# Side-chain changes in a minibinder against restriction endonuclease subunit S

The starting design was a helical minibinder of 92 residues, modelled with its third and fourth helices lying against a helical face of restriction endonuclease subunit S from Cyanobacteriota.

Target sequence: MPITPEIQALVNRLNQELNQTEQEATEGLNIVRPLLSRFPENDRLNQFFAYFSSVLFFVEASQTRRIQNIVESISDADVTEAEIQEPGEDLSTLLGRVLEVKIEVRLIITRWEK

Starting design: SEKEKQRKLLLKIIKASAKTRKEAKKKGEEITLDDLMKVGENVAKEEGVPIKSKSAVSIVASSIVDFQQMSIDMDPELQEDLLKHTLKIVSQ

The target's F57 sat at the centre, surrounded by binder residues S63, F67, L78, D81, L82 and H85. To one side, the binder's S55 and I89 met target F49. To the other, its D75 and E77 formed salt bridges with target R65.

All structures and outcomes here were computed from models of the interface, not measured. Each mutant was built on and compared with the baseline, the best design up to that point.

## H85→W

Binder H85, in helix 4, hydrogen-bonded to the backbone of target S53 and touched L56 and F57. The tryptophan mutant ranked lower. It could not be placed reliably on the target, perhaps because the double ring was too large for the site.

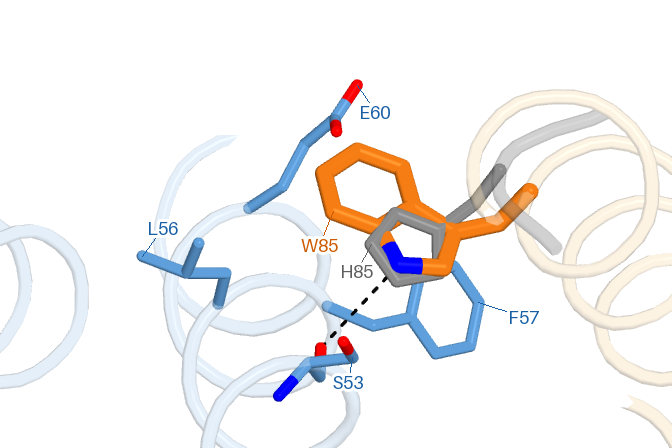
H85→W near target S53, L56, F57 and E60, with the old side chain gray, the new one orange and target residues blue. Throughout, dashed lines are the polar contacts of just the one model drawn; the text follows the consensus of the predictions, so the two can differ.

## S63→F

In helix 3, binder S63 rested against target F57. Predicted binding was weaker with phenylalanine. No dependable pose emerged, though a ring may simply have needed more room than serine left.

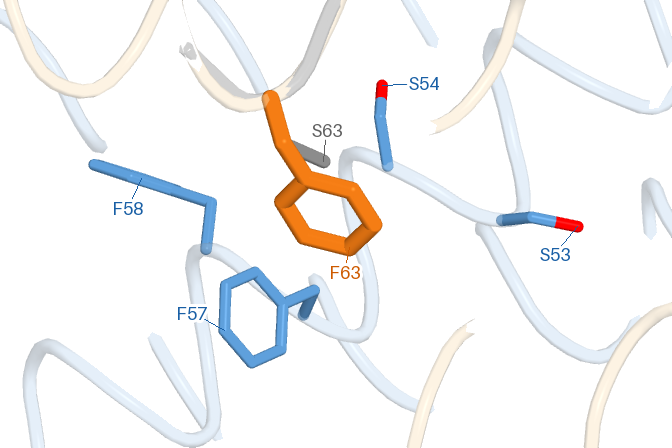
S63→F, overlaid on the earlier pose, with target S53, S54, F57 and F58.

## S71→G

Binder S71 lay in the loop between helices 3 and 4, without lasting target contact. Glycine made a far better predicted binder, which became the baseline. It formed no steady contact either, and binder D75 lost its salt bridge to target R65. The contacts do not explain the gain, but glycine may have eased the turn between the helices.

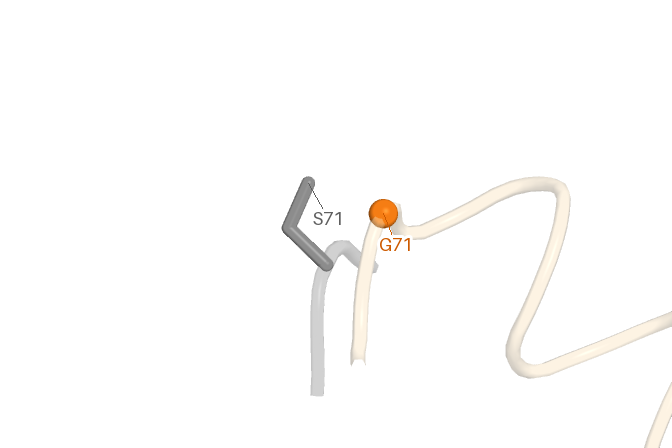
S71→G, with no target residue near enough to draw.

## S55→D

Binder S55, in helix 3, hydrogen-bonded to target N46 and touched F49. With aspartate, predicted affinity fell sharply. The F49 contact survived, but the N46 bond disappeared, as did the bond from binder Q69 to target R97. A charge was probably costly beside the aromatic ring.

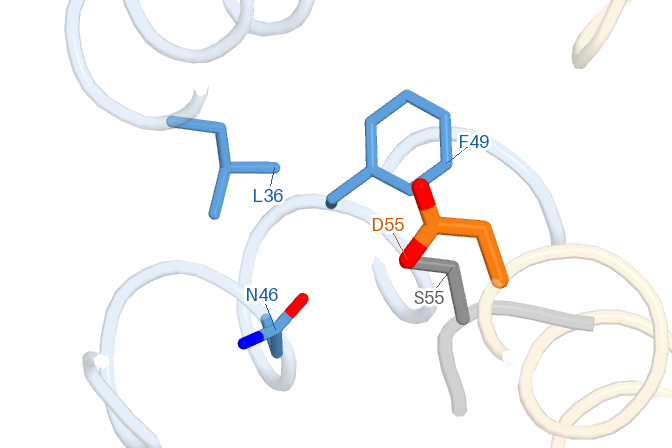
S55→D beside target L36, N46 and F49.

## D81→E

From helix 4, binder D81 touched target F57 and, in this baseline, formed a salt bridge with R65. Lengthening it to glutamate was predicted to destabilize the complex. Both interactions persisted and binder D75 regained its bridge to R65, so the contacts leave the loss unexplained.

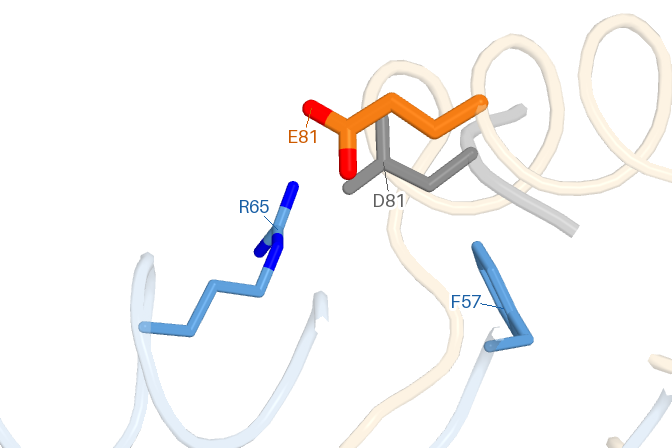
D81→E with target F57 and R65.

## S55→Y

Binder S55, the partner of target N46 and F49, was next changed to tyrosine. This mutant was a poorer predicted binder. The ring reached target L36, N46 and F49, and binder K54 bonded to the backbone of target P40. The N46 hydrogen bond was gone, however, and the added bulk may have fitted this edge less well than serine.

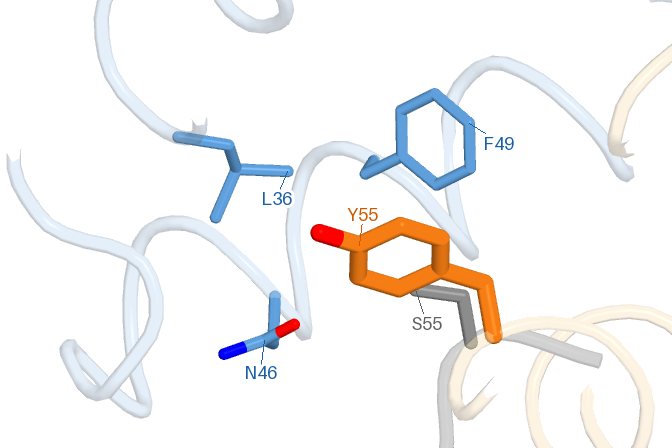
S55→Y beside target L36, N46 and F49.

## I89→Y

Binder I89, in helix 4, lay against target F49 and S53. Tyrosine there weakened predicted binding. It touched target L29, S53 and L56 but left F49, suggesting that an aliphatic side chain suited the spot better.

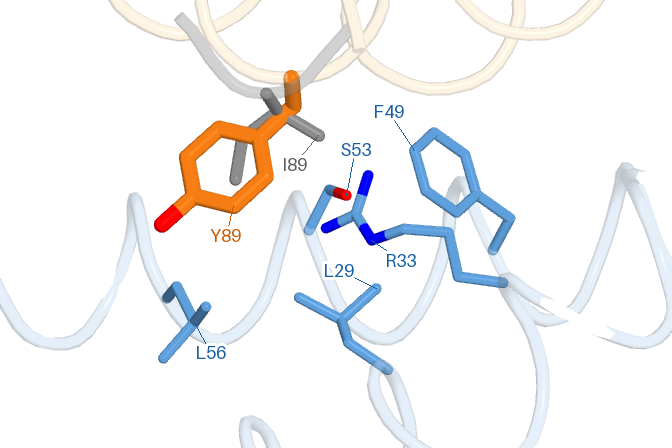
I89→Y among target L29, R33, F49, S53 and L56.

## V90→A

Binder V90, also in helix 4, had no persistent contact with the target. Trimming it to alanine lowered predicted affinity. Alanine likewise stayed clear, while binder S55 lost its bond to target N46. Valine may have helped hold the binder's own helices in position.

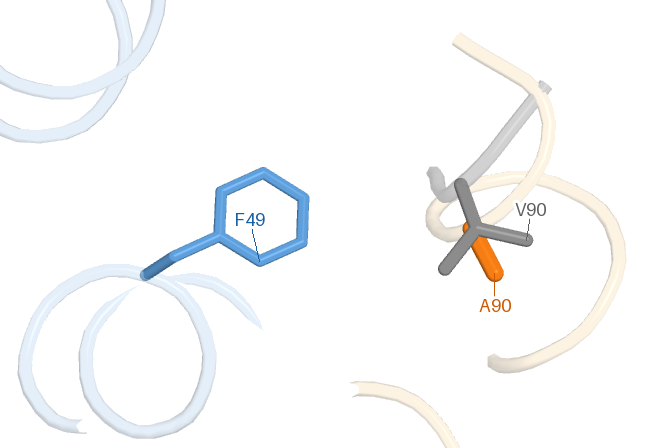
V90→A near target F49.

## L78→A

In helix 4, binder L78 leaned on target F57 and R65. The alanine mutant ranked about the same and was not kept. It only grazed those residues, so the leucine's contacts probably contributed little.

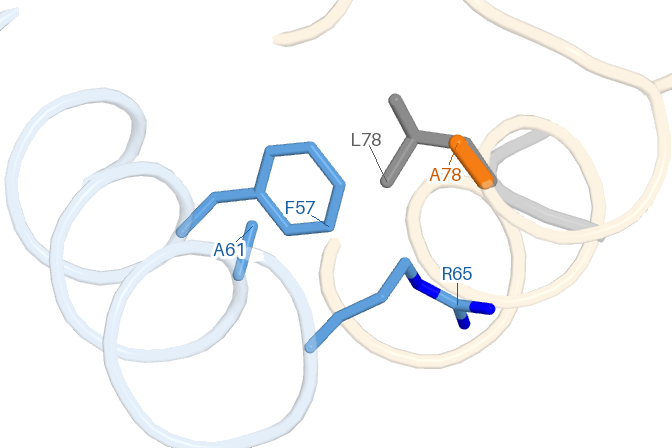
L78→A with target F57, A61 and R65.

## F67→Y and L82→Y

Binder F67, in helix 3, touched target F57 and A61, while L82 met F57 from helix 4. Changing both to tyrosine was predicted to destabilize the complex greatly. Both still reached F57, and new contacts appeared at target Y51 and F58, but binder S55 left N46 and F49, and I59 left S53. The added bulk may have shifted helix 3, though neither change can be blamed alone.

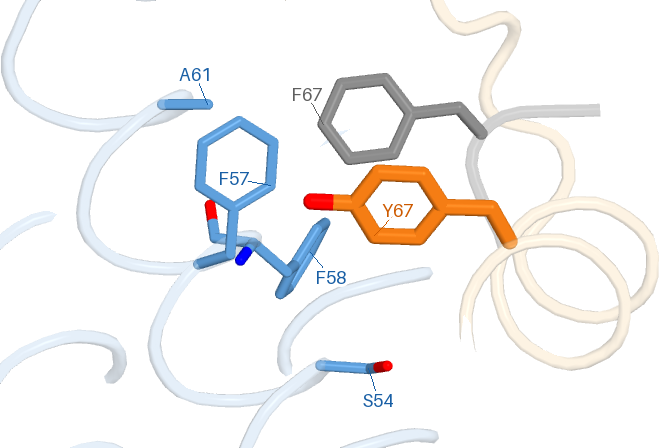
F67→Y with target S54, F57, F58 and A61.

## S63→D and D81→Y

Binder S63 and D81 both bordered target F57, and D81 also paired with R65. With aspartate at 63 and tyrosine at 81, the mutant ranked far lower. Its placement was uncertain. A new charge beside F57 or the removal of an acid near R65 could have been responsible.

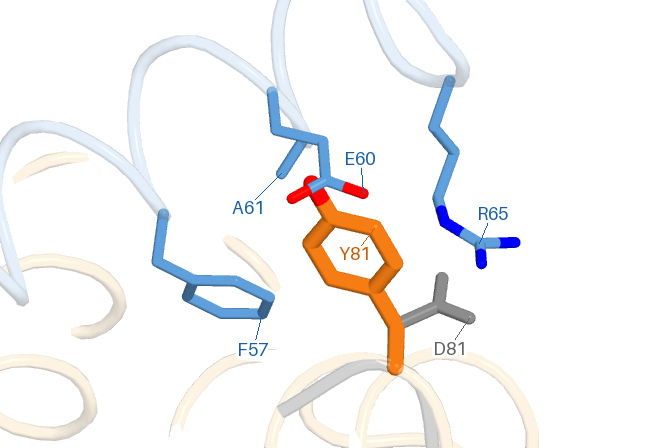
D81→Y, overlaid on the earlier pose, with target F57, E60, A61 and R65.

## I89→K

Lysine replaced binder I89 against target F49 and S53. Predicted binding was much weaker. No trustworthy pose was found, plausibly because a charge had entered a largely nonpolar contact.

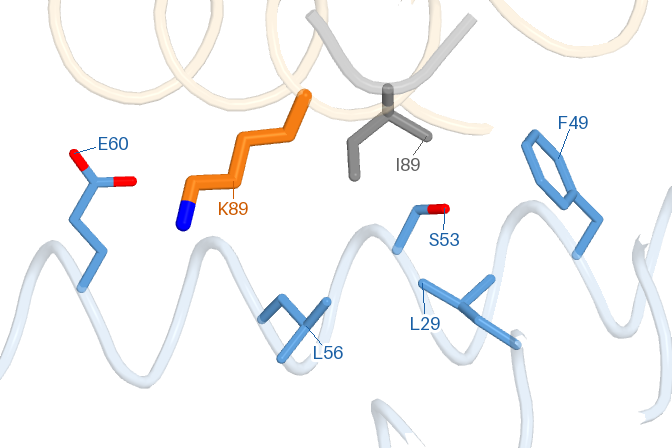
I89→K, overlaid on the earlier pose, with target L29, F49, S53, L56 and E60.

## I72→V and H85→M

The binder's loop residue I72 touched target R66, and H85 bonded to the S53 backbone beside L56 and F57. Valine and methionine together made a far poorer predicted binder. The R66, L56 and F57 contacts remained, but the backbone bond was lost, along with binder Q69's bond to target R97. Losing the ring at 85 may have mattered, although the changes were not separated.

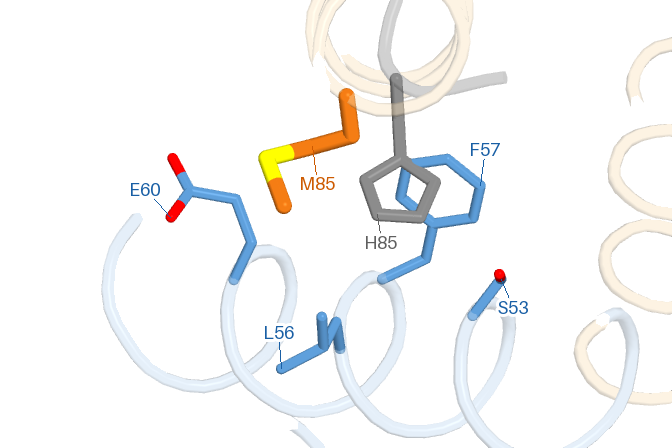
H85→M near target S53, L56, F57 and E60.

## F67→D

Binder F67, which covered target F57 and A61, was changed to aspartate. Predicted affinity rose, and this mutant became the baseline. D67 held no steady contact, but binder S62 now met target A50 and S63 met S54, while the S55–N46 bond and D81–F57 contact lapsed. Helix 3 may have settled differently, though the contacts give no clear reason for the gain.

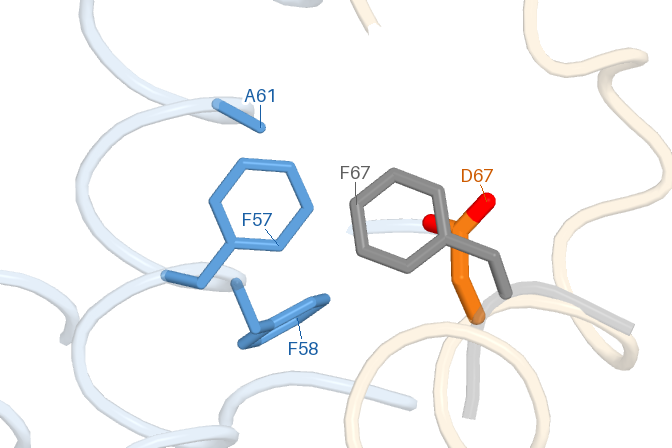
F67→D with target F57, F58 and A61.

## D66→L and D67→F

In helix 3, binder D66 hydrogen-bonded to target S54, while D67 had no regular partner. Leucine at 66 with phenylalanine restored at 67 was predicted to stabilize the complex, and both were carried forward.

L66 lay against target S54, V55 and F58, and F67 against F57, F58 and A61. Binder M70 gained target V101, I72 gained F58 and D81 returned to F57, while S63 drew back from S54 and L78 from F57. Only D66→L distinguished this mutant from the lower-ranked S71→G baseline, which points to the leucine. It probably covered the nonpolar V55 and F58 better than an acid could.

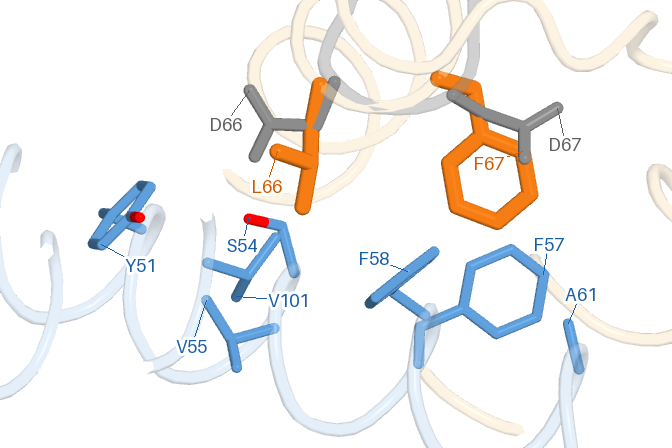
D66→L and D67→F among target Y51, S54, V55, F57, F58, A61 and V101.

## L33→Y

Binder L33, in helix 2, made no sustained target contact. Tyrosine left predicted affinity essentially unchanged and was not retained. It reached target Q47, and binder S55 recovered its bond to N46, but these peripheral contacts apparently added little.

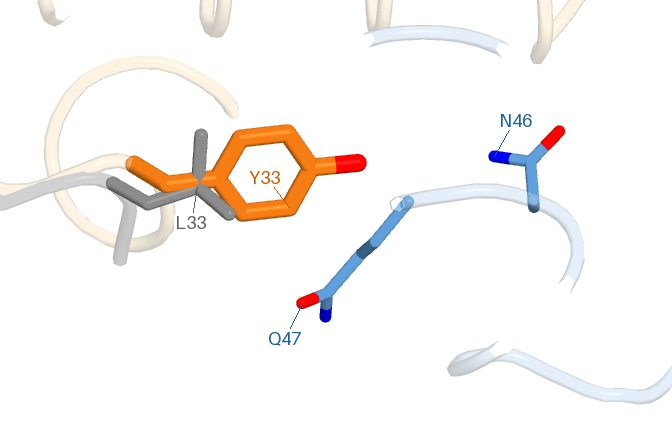
L33→Y near target N46 and Q47.

## H85→F and I89→M

Binder H85 still bonded to the target's S53 backbone and touched L56 and F57, while I89 met F49 and S53. With phenylalanine and methionine, predicted binding was comparable, so the baseline stood. F85 touched S53, L56 and F57 without the bond, M89 kept only S53, and binder S55 bonded to target N46 again. A single ring may be enough at 85, unless the two changes offset each other.

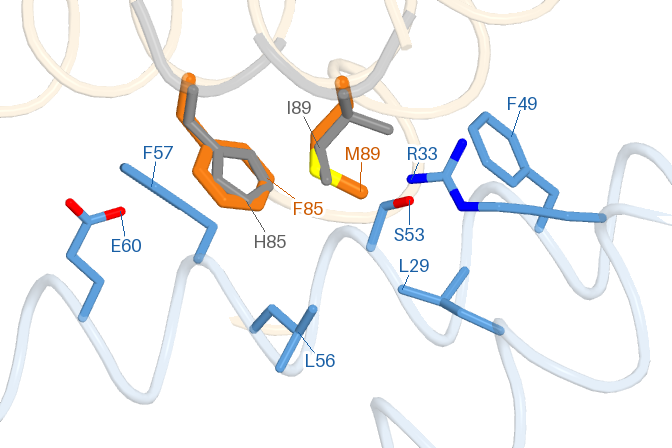
H85→F and I89→M among target L29, R33, F49, S53, L56, F57 and E60.

## L78→A alongside L66

In this baseline, binder L78 only brushed target F57, A61 and R65. Alanine again ranked about level and was not kept. It stayed at the fringe of F57 and R65, while binder F67 lost target A61 and I89 lost S53. The leucine again seemed dispensable.

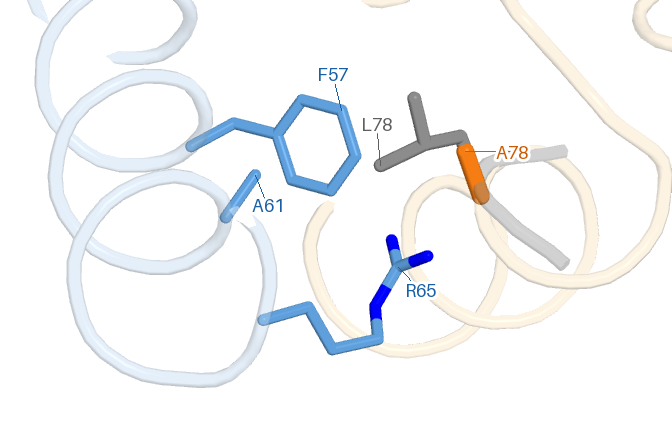
L78→A beside target F57, A61 and R65.

## The final design: D66→L and S71→G

The best design overall carried D66→L and S71→G. It ranked far higher than the start, and its interface was predicted with confidence.

Final design: SEKEKQRKLLLKIIKASAKTRKEAKKKGEEITLDDLMKVGENVAKEEGVPIKSKSAVSIVASSIVLFQQMGIDMDPELQEDLLKHTLKIVSQ

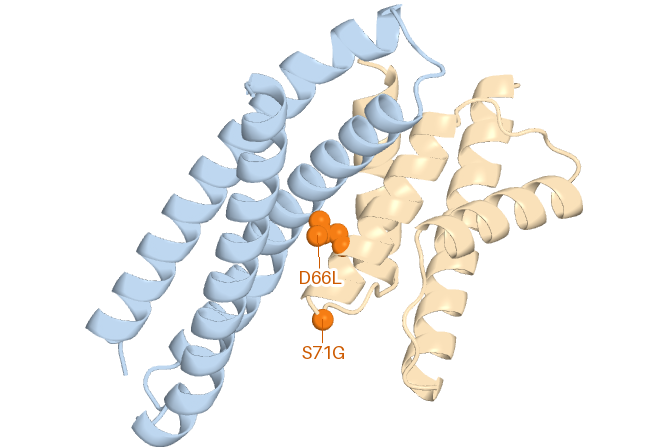
The whole final complex, with the target pale blue, the binder pale orange and the changes from the start as orange spheres.

## What this target wants

The predictions favor nonpolar cover for target V55, F57 and F58, supplied by binder L66, F67, M70, I72 and L82, with I59 and I89 extending it toward target A50 and F49. Position 67 is less settled, since aspartate outranked phenylalanine while 66 was still acidic. Glycine is favored at loop position 71, despite making no steady contact.

Around that core, the favored design has acids at 77 and 81 facing target R65, with aspartate preferred at 81, and Q92 bonding to target R33. Serine suits binder positions 55 and 63, and histidine suits 85, where phenylalanine was tolerated together with M89. Valine is worth keeping at 90, whereas the changes at 33 and 78 made little difference.

The predictions disfavor charge as in D55 or K89, and bulky rings as in Y55, F63, W85 or Y89. They also weigh against the pairs Y67 with Y82, D63 with Y81, and V72 with M85. Extra contacts alone were a poor guide, since several mutants gained them without ranking higher.